How does a small helical protein hold on to a surface where charged side chains crowd around a few nonpolar ones? Salt bridges must compete with water, and nonpolar packing requires matching shapes. That is the problem posed by this largely helical site on a MarR family winged helix-turn-helix transcriptional regulator from Alphaproteobacteria.

Here is the target: MTNAPALMIRLSGLLFWFDESLQASLAKAGYRPVTRTQSMFLLCLAAGENRPSRLATMLGVSRQAVSHVIAELSRRGLITLAVDPEDARGRIVEYSDGADDLRQAAHIAVSELEKLLRRRIGADAFKSLREGLAHDWGEPVVIDVPPPAPAKTAKSVKARRKPKTG

And here is the starting binder, 87 residues long: MSEELKKLIEKLENFAKKHGIELPKEAKDVKKVVEEIMEKMSKEEAEEFLKIAREIKELQAEEDVDEGYEQVILLVAFLEDALRRSR

Predicted structure:
Amino acid sequence: MTNAPALMIRLSGLLFWFDESLQASLAKAGYRPVTRTQSMFLLCLAAGENRPSRLATMLGVSRQAVSHVIAELSRRGLITLAVDPEDARGRIVEYSDGADDLRQAAHIAVSELEKLLRRRIGADAFKSLREGLAHDWGEPVVIDVPPPAPAKTAKSVKARRKPKTG
Amino acid sequence: MSEELKKLIEKLENFAKKHGIELPKEAKDVKKVVEEIMEKMSKEEAEEFLKIAREIKELQAEEDVDEGYEQVILLVAFLEDALRRSR
Repeated sequence: MTNAPALMIRLSGLLFWFDESLQASLAKAGYRPVTRTQSMFLLCLAAGENRPSRLATMLGVSRQAVSHVIAELSRRGLITLAVDPEDARGRIVEYSDGADDLRQAAHIAVSELEKLLRRRIGADAFKSLREGLAHDWGEPVVIDVPPPAPAKTAKSVKARRKPKTG
Repeated sequence: MSEELKKLIEKLENFAKKHGIELPKEAKDVKKVVEEIMEKMSKEEAEEFLKIAREIKELQAEEDVDEGYEQVILLVAFLEDALRRSR
């Protein structure tokens, strides 16, 4: 486990380090907490994805789960739904003015966390990480892997032929 | 503060002045300044302005220069968002 696919594991660990640090920093400053799902939703929104169906895909959750996140964040005055300018039948998510203080605090905290990360891993490593992530790695791909083995239950039952006591 | 950073800040100030815009003095002013940028600059000009602001943010972080750092953090973040939405 430790030597193979470490990149995916390490990237998730770094993401959680950022989010845990950010949430703790915001809580110390007096901001109401958000859940991990809500934090990831807001992160996707900040990255430029504002369509509810796309947000559901990116977060790996149902459209209903996204609707619940939208309702909760709207109730807190952090986001609003607007008519999609490219599709009048659709809606997009936007930050509301009520999120201004939270957004300002979050941007400052994340920038300070980036400075800290740069100091901890070194300027060259930090620069290489940022430059690597800035490249286009394309759309998700499908890799051919061995299919699952046939179900053994049918063969095991036949091979078991011994009468059950019951 | 390094000479390189001083020159970049002056460059950004002069860029804003050309369009009748004053750089934000406080964090609360940043959103209004971004709105002025989007009104008064072309998209290409705003993108060039953003490029300079990013360099300033990076150098301020490297040199641990606190003066104006919050304003440049927010200027970069909100201008990026505004340009993304204007597509």

Every structure and outcome here is a computed prediction, with no experiment behind it.

At the start, the binder's helix 4 lies along the target's Arg103, Gln104, His107, Ile108 and Ser111, with helices 2 and 3 adding contacts. We compare each candidate with the baseline, the best design so far.

We begin with Asp66 to Gln, Ile73 to Arg and Arg85 to Tyr, and the predicted effect on binding is strongly unfavorable. No reliable bound structure emerges. Loop residue Asp66 and helix 4's Arg85 only graze the target, whereas Ile73 nestles against its His107, Ile108 and Ser111. A long, charged arginine there is a plausible culprit, though the edits cannot be separated.

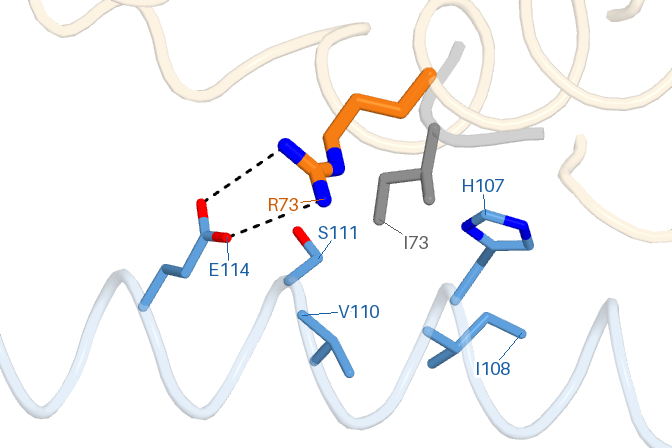
Ile73 to Arg near the target's His107, Ile108 and Ser111, with the old side chain gray, the new one orange and target residues blue. In every panel, a dashed line is a polar contact in that particular model; the text counts only contacts that most of the models share.

Grafting Phe15 to Met, Ile56 to Val and Glu70 to Lys onto the baseline improves its predicted grip. Positions 15 and 56, in helices 1 and 3, make no lasting target contact before or after. On helix 4, Lys70 leans on the target's Ile108 just as glutamate did, so the contacts do not explain the gain. All three edits enter the baseline.

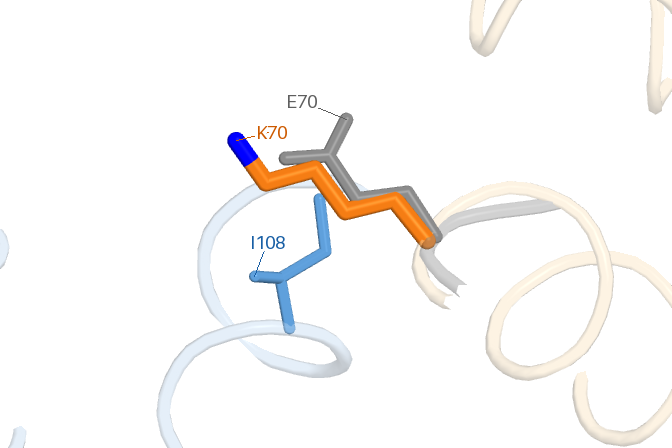
Glu70 to Lys beside the target's Ile108.

Carrying Arg84 to Ala, the binder is predicted to be weaker than the baseline. Near the end of helix 4, the arginine rests on Gly48 in a target loop. Alanine loses that contact, presumably because a methyl group cannot reach so far. Arg84 stays.

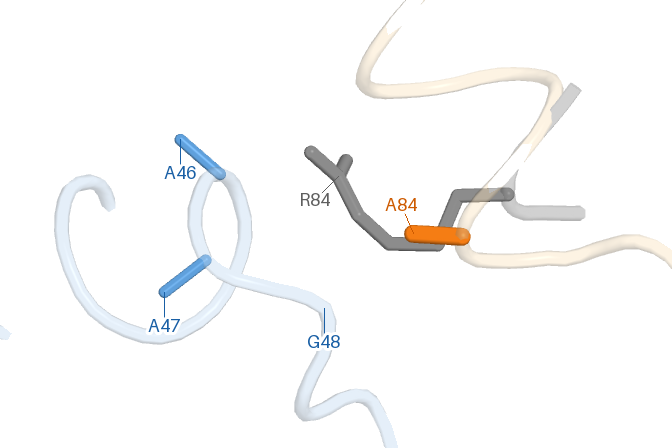
Arg84 to Ala beside the target's Ala46, Ala47 and Gly48.

In the candidate with Glu62 to Lys, Tyr69 to Trp and Lys70 to Ala, predicted recognition of the target is far poorer. In the baseline, Glu62 on helix 3 touches the target's Arg118, while Tyr69 and Lys70 on helix 4 cover its Lys115 and Ile108. With no credible new arrangement, we can only suspect charge repulsion, crowding by the larger ring, or lost packing.

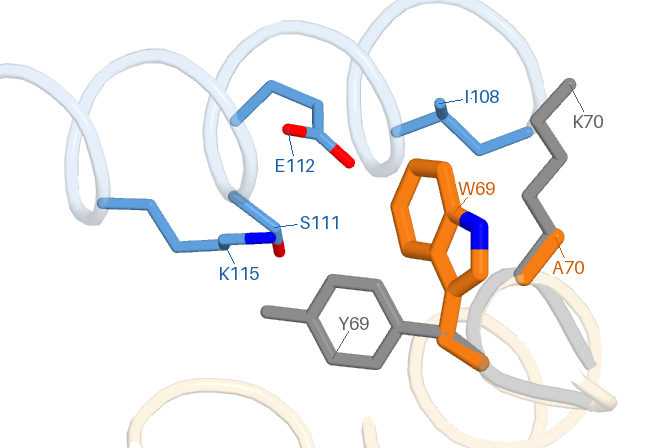
Tyr69 to Trp and Lys70 to Ala, laid onto the earlier design's pose near the target's Ile108 and Lys115.

Computed affinity following Ala27 to Leu turns out about the same. From helix 2, alanine brushes the target's Gln104; leucine also reaches Ile108, but only lightly. The binder's Phe78 picks up packing against Gln104 as well. The extra bulk seems tolerated without paying off, and the baseline keeps alanine.

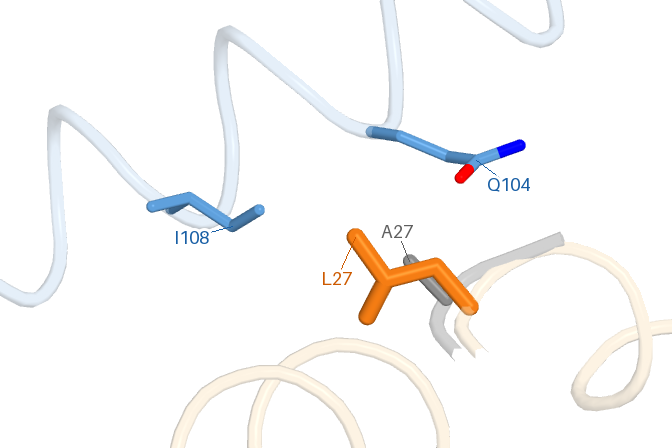
Ala27 to Leu near the target's Gln104 and Ile108.

In terms of predicted binding, Arg84 to Asp is a step backward. Like alanine, aspartate loses touch with the target's Gly48. It is short and charged, with little hydrocarbon to lay against a backbone, which may be why.

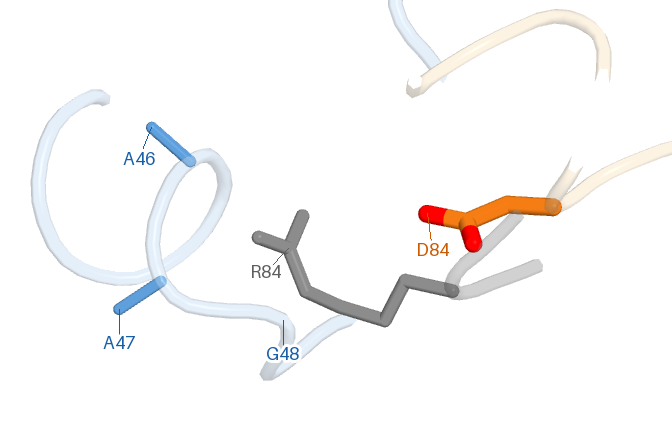
Arg84 to Asp beside the target's Ala46, Ala47 and Gly48.

For Lys28 to Glu, Ala61 to Glu and Phe78 to Val, the computed verdict is sharply unfavorable, and the binder's placement becomes uncertain. Lys28 on helix 2 skims the target's Gln104, Ala61 on helix 3 fits against Lys115, and Phe78 on helix 4 spreads over Arg103 and His107. Valine probably cannot fill the ring's space, although either glutamate could also contribute.

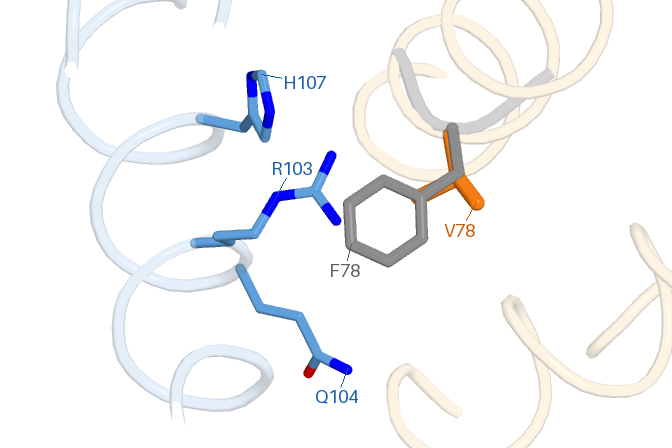
Phe78 to Val, laid onto the earlier design's pose near the target's Arg103, Gln104 and His107.

Putting Ile73 to Met into the baseline greatly loosens its modelled grip. Isoleucine sits against the target's His107 and Ser111; with methionine, no dependable complex appears. This single edit is instructive because both residues are nonpolar. The site seems to want a compact, branched shape, which neither methionine nor the earlier arginine offers.

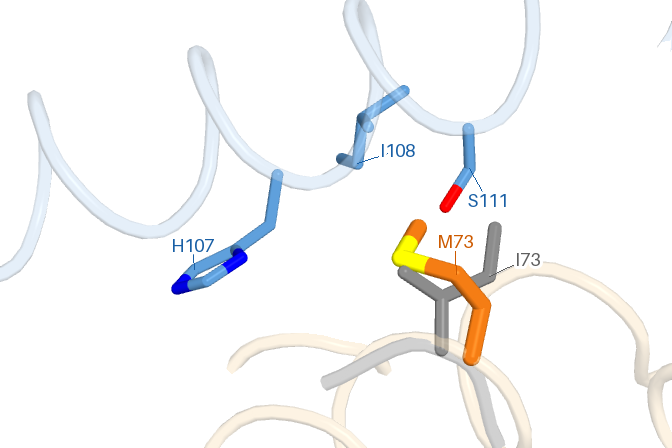
Ile73 to Met near the target's His107, Ile108 and Ser111.

With Lys57 to His, Asp64 to Pro and Tyr69 to Leu, the binder is expected to be much weaker. In the baseline, helix 3's Lys57 hydrogen-bonds to the target's Ser111, loop residue Asp64 forms a salt bridge with Lys115, and Tyr69 lies against that same lysine. The edits remove a long donor, a negative charge and an aromatic face together, and no trustworthy structure remains to tell us which matters.

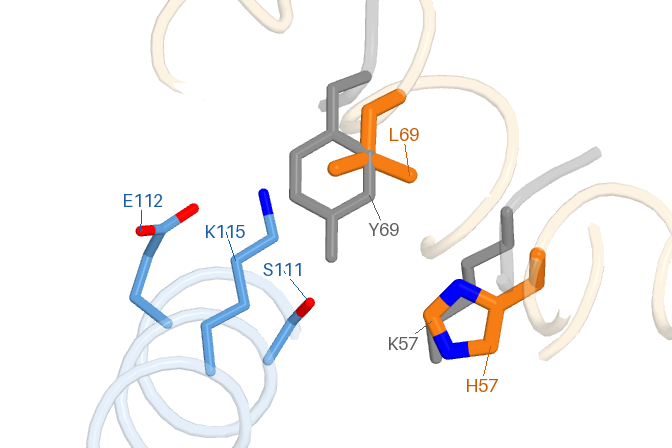
Tyr69 to Leu and Lys57 to His near the target's Ser111, Glu112 and Lys115.

In the Arg84 to Leu candidate, predicted recognition improves. Leucine keeps the contact with the target's Gly48, and the binder's Phe78 gains packing on Gln104. Set this beside alanine and aspartate: the position apparently needs enough hydrocarbon to reach the loop, and can do without a positive charge. Leu84 joins the baseline.

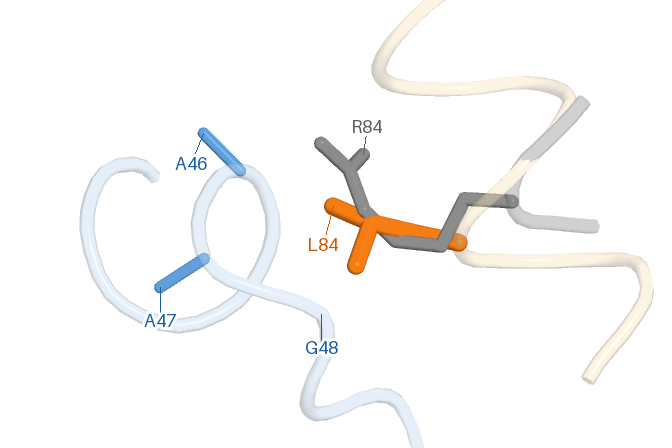
Arg84 to Leu beside the target's Ala46, Ala47 and Gly48.

After Ala27 to Ser, Leu74 to Lys and Arg85 to Phe, computed affinity comes out far lower, with no convincing bound arrangement. Ala27 and Arg85 touch the target only lightly, but Leu74 on helix 4 presses against its Gln104 and Ile108. Burying a lysine there could be costly, though this candidate does not isolate that edit.

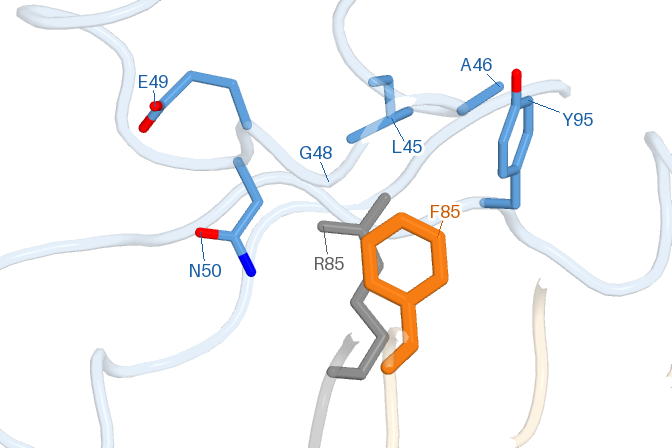
Arg85 to Phe near the target's Leu45, Asn50 and Tyr95.

For modelled binding, Arg85 to Asn alone is a setback. The arginine grazes the target's Leu45, Asn50 and Tyr95, while the shorter asparagine holds no contact. Even a light touch at the edge may count, so Arg85 remains.

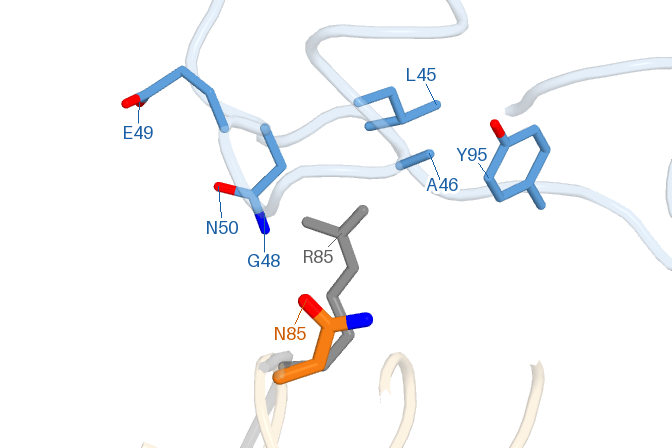
Arg85 to Asn near the target's Leu45, Asn50 and Tyr95.

Combine Lys31 to Leu, Lys57 to Glu, Ala77 to Ile and Arg85 to Asn, and the prediction is heavily unfavorable. The complex can no longer be modelled with confidence. Leucine cannot reproduce the salt bridges from helix 2's Lys31 to the target's Asp97 and Asp100. Glutamate reverses the charge beside Ser111, and isoleucine adds bulk where helix 4's Ala77 meets His107. Any of these might compound the cost of Asn85.

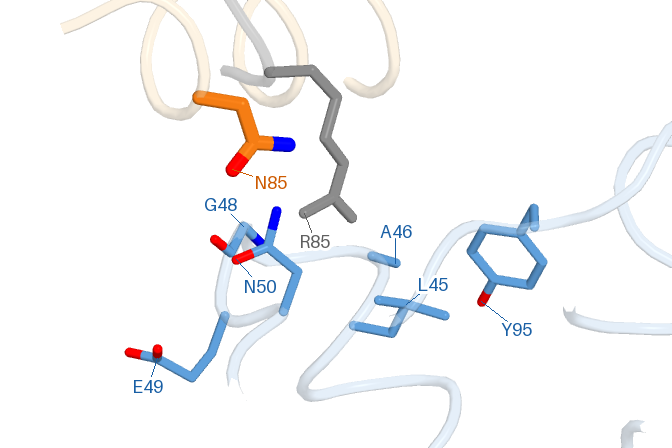
Arg85 to Asn, one of this candidate's edits, near the target's Leu45, Asn50 and Tyr95.

Introducing Ala27 to Leu, Glu67 to Lys, Ile73 to Val and Leu74 to Ala tightens the predicted grip. Leu27 now packs against the target's Gln104 and Ile108, and makes a backbone hydrogen bond with Gln104. Val73 contacts His107, Ile108 and Ser111, while Ala74 keeps Gln104 but gives up Ile108. Loop position 67 stays clear of the target.

Elsewhere, the binder's Phe78 gains contact with Asp100, while Lys57 loses its bond to Ser111 and Glu62 leaves Arg118. Since Leu27 was neutral alone, perhaps the smaller helix 4 residues make room for it, but no single edit can take the credit. All four enter the baseline.

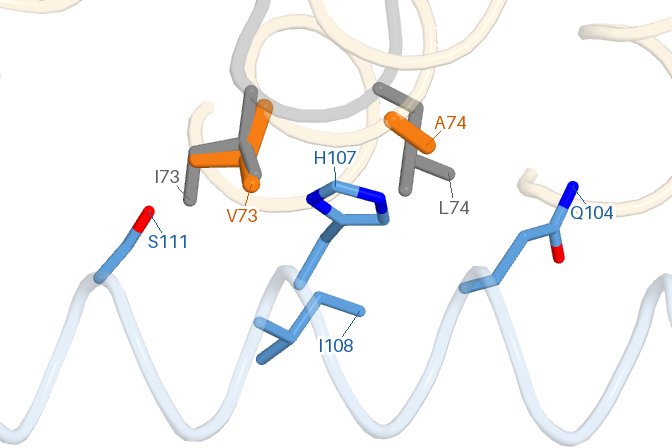
Ile73 to Val and Leu74 to Ala against the target's Gln104, His107, Ile108 and Ser111.

Bearing Lys57 to Arg, Asp64 to Asn, Ala74 to Ile and Asp81 to Glu, the binder is predicted to be weaker. Arg57 loses a faint contact with the target's Ser111, and position 64 still just brushes Lys115. On helix 4, Glu81 keeps the salt bridge to Arg103 and trades packing on Tyr95 for a hydrogen bond to His107. Ile74 reaches Ile108, but the binder's Leu27 loses its hydrogen bond and its packing. That suggests positions 27 and 74 compete for space, though the other edits may share the blame.

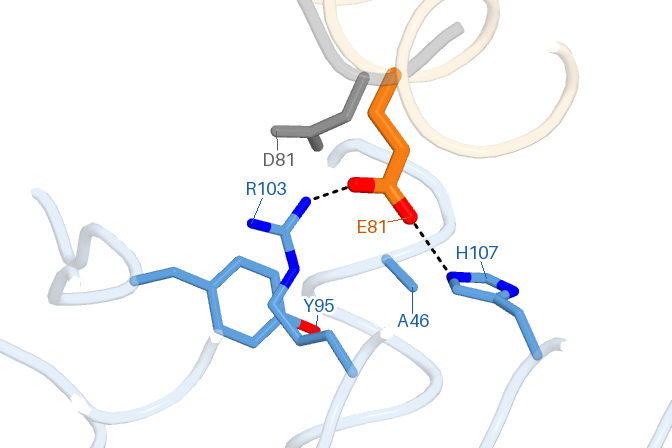
Asp81 to Glu near the target's Tyr95, Arg103 and His107.

The best design is therefore the baseline carrying Met15, Leu27, Val56, Lys67, Lys70, Val73, Ala74 and Leu84. It is predicted to bind far better than the start, with a confidently modelled interface.

Its sequence is: MSEELKKLIEKLENMAKKHGIELPKELKDVKKVVEEIMEKMSKEEAEEFLKIAREVKELQAEEDVDKGYKQVVALVAFLEDALLRSR

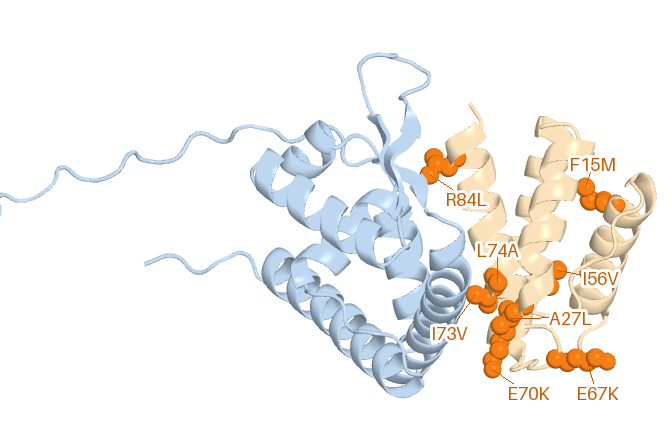
The final complex, with the target pale blue, the binder pale orange and side chains that differ from the start as orange spheres.

So what does this target want? The predictions favor close packing along its Gln104, His107, Ile108 and Ser111: a compact, branched residue at binder position 73, small ones at 74 and 77, and leucine at 27 alongside them. Phe78 covers the target's Asp100, Arg103 and Gln104, Tyr69 and Ala61 flank Lys115, and Lys70 rests on Ile108. Charges pair around this patch, the binder's Lys31 with Asp97 and Asp100, and its Asp81 with Arg103. At the end of helix 4, the predictions favor leucine at 84 against the target's Gly48, and arginine at 85, which in the final model hydrogen-bonds to the backbone of Leu45.

The clearest things to avoid are a long, flexible side chain at 73 and short ones at 84 or 85. Bulk or charge at 74, and replacing the aromatic rings or salt-bridging residues, also look risky, though that evidence comes only from combined edits.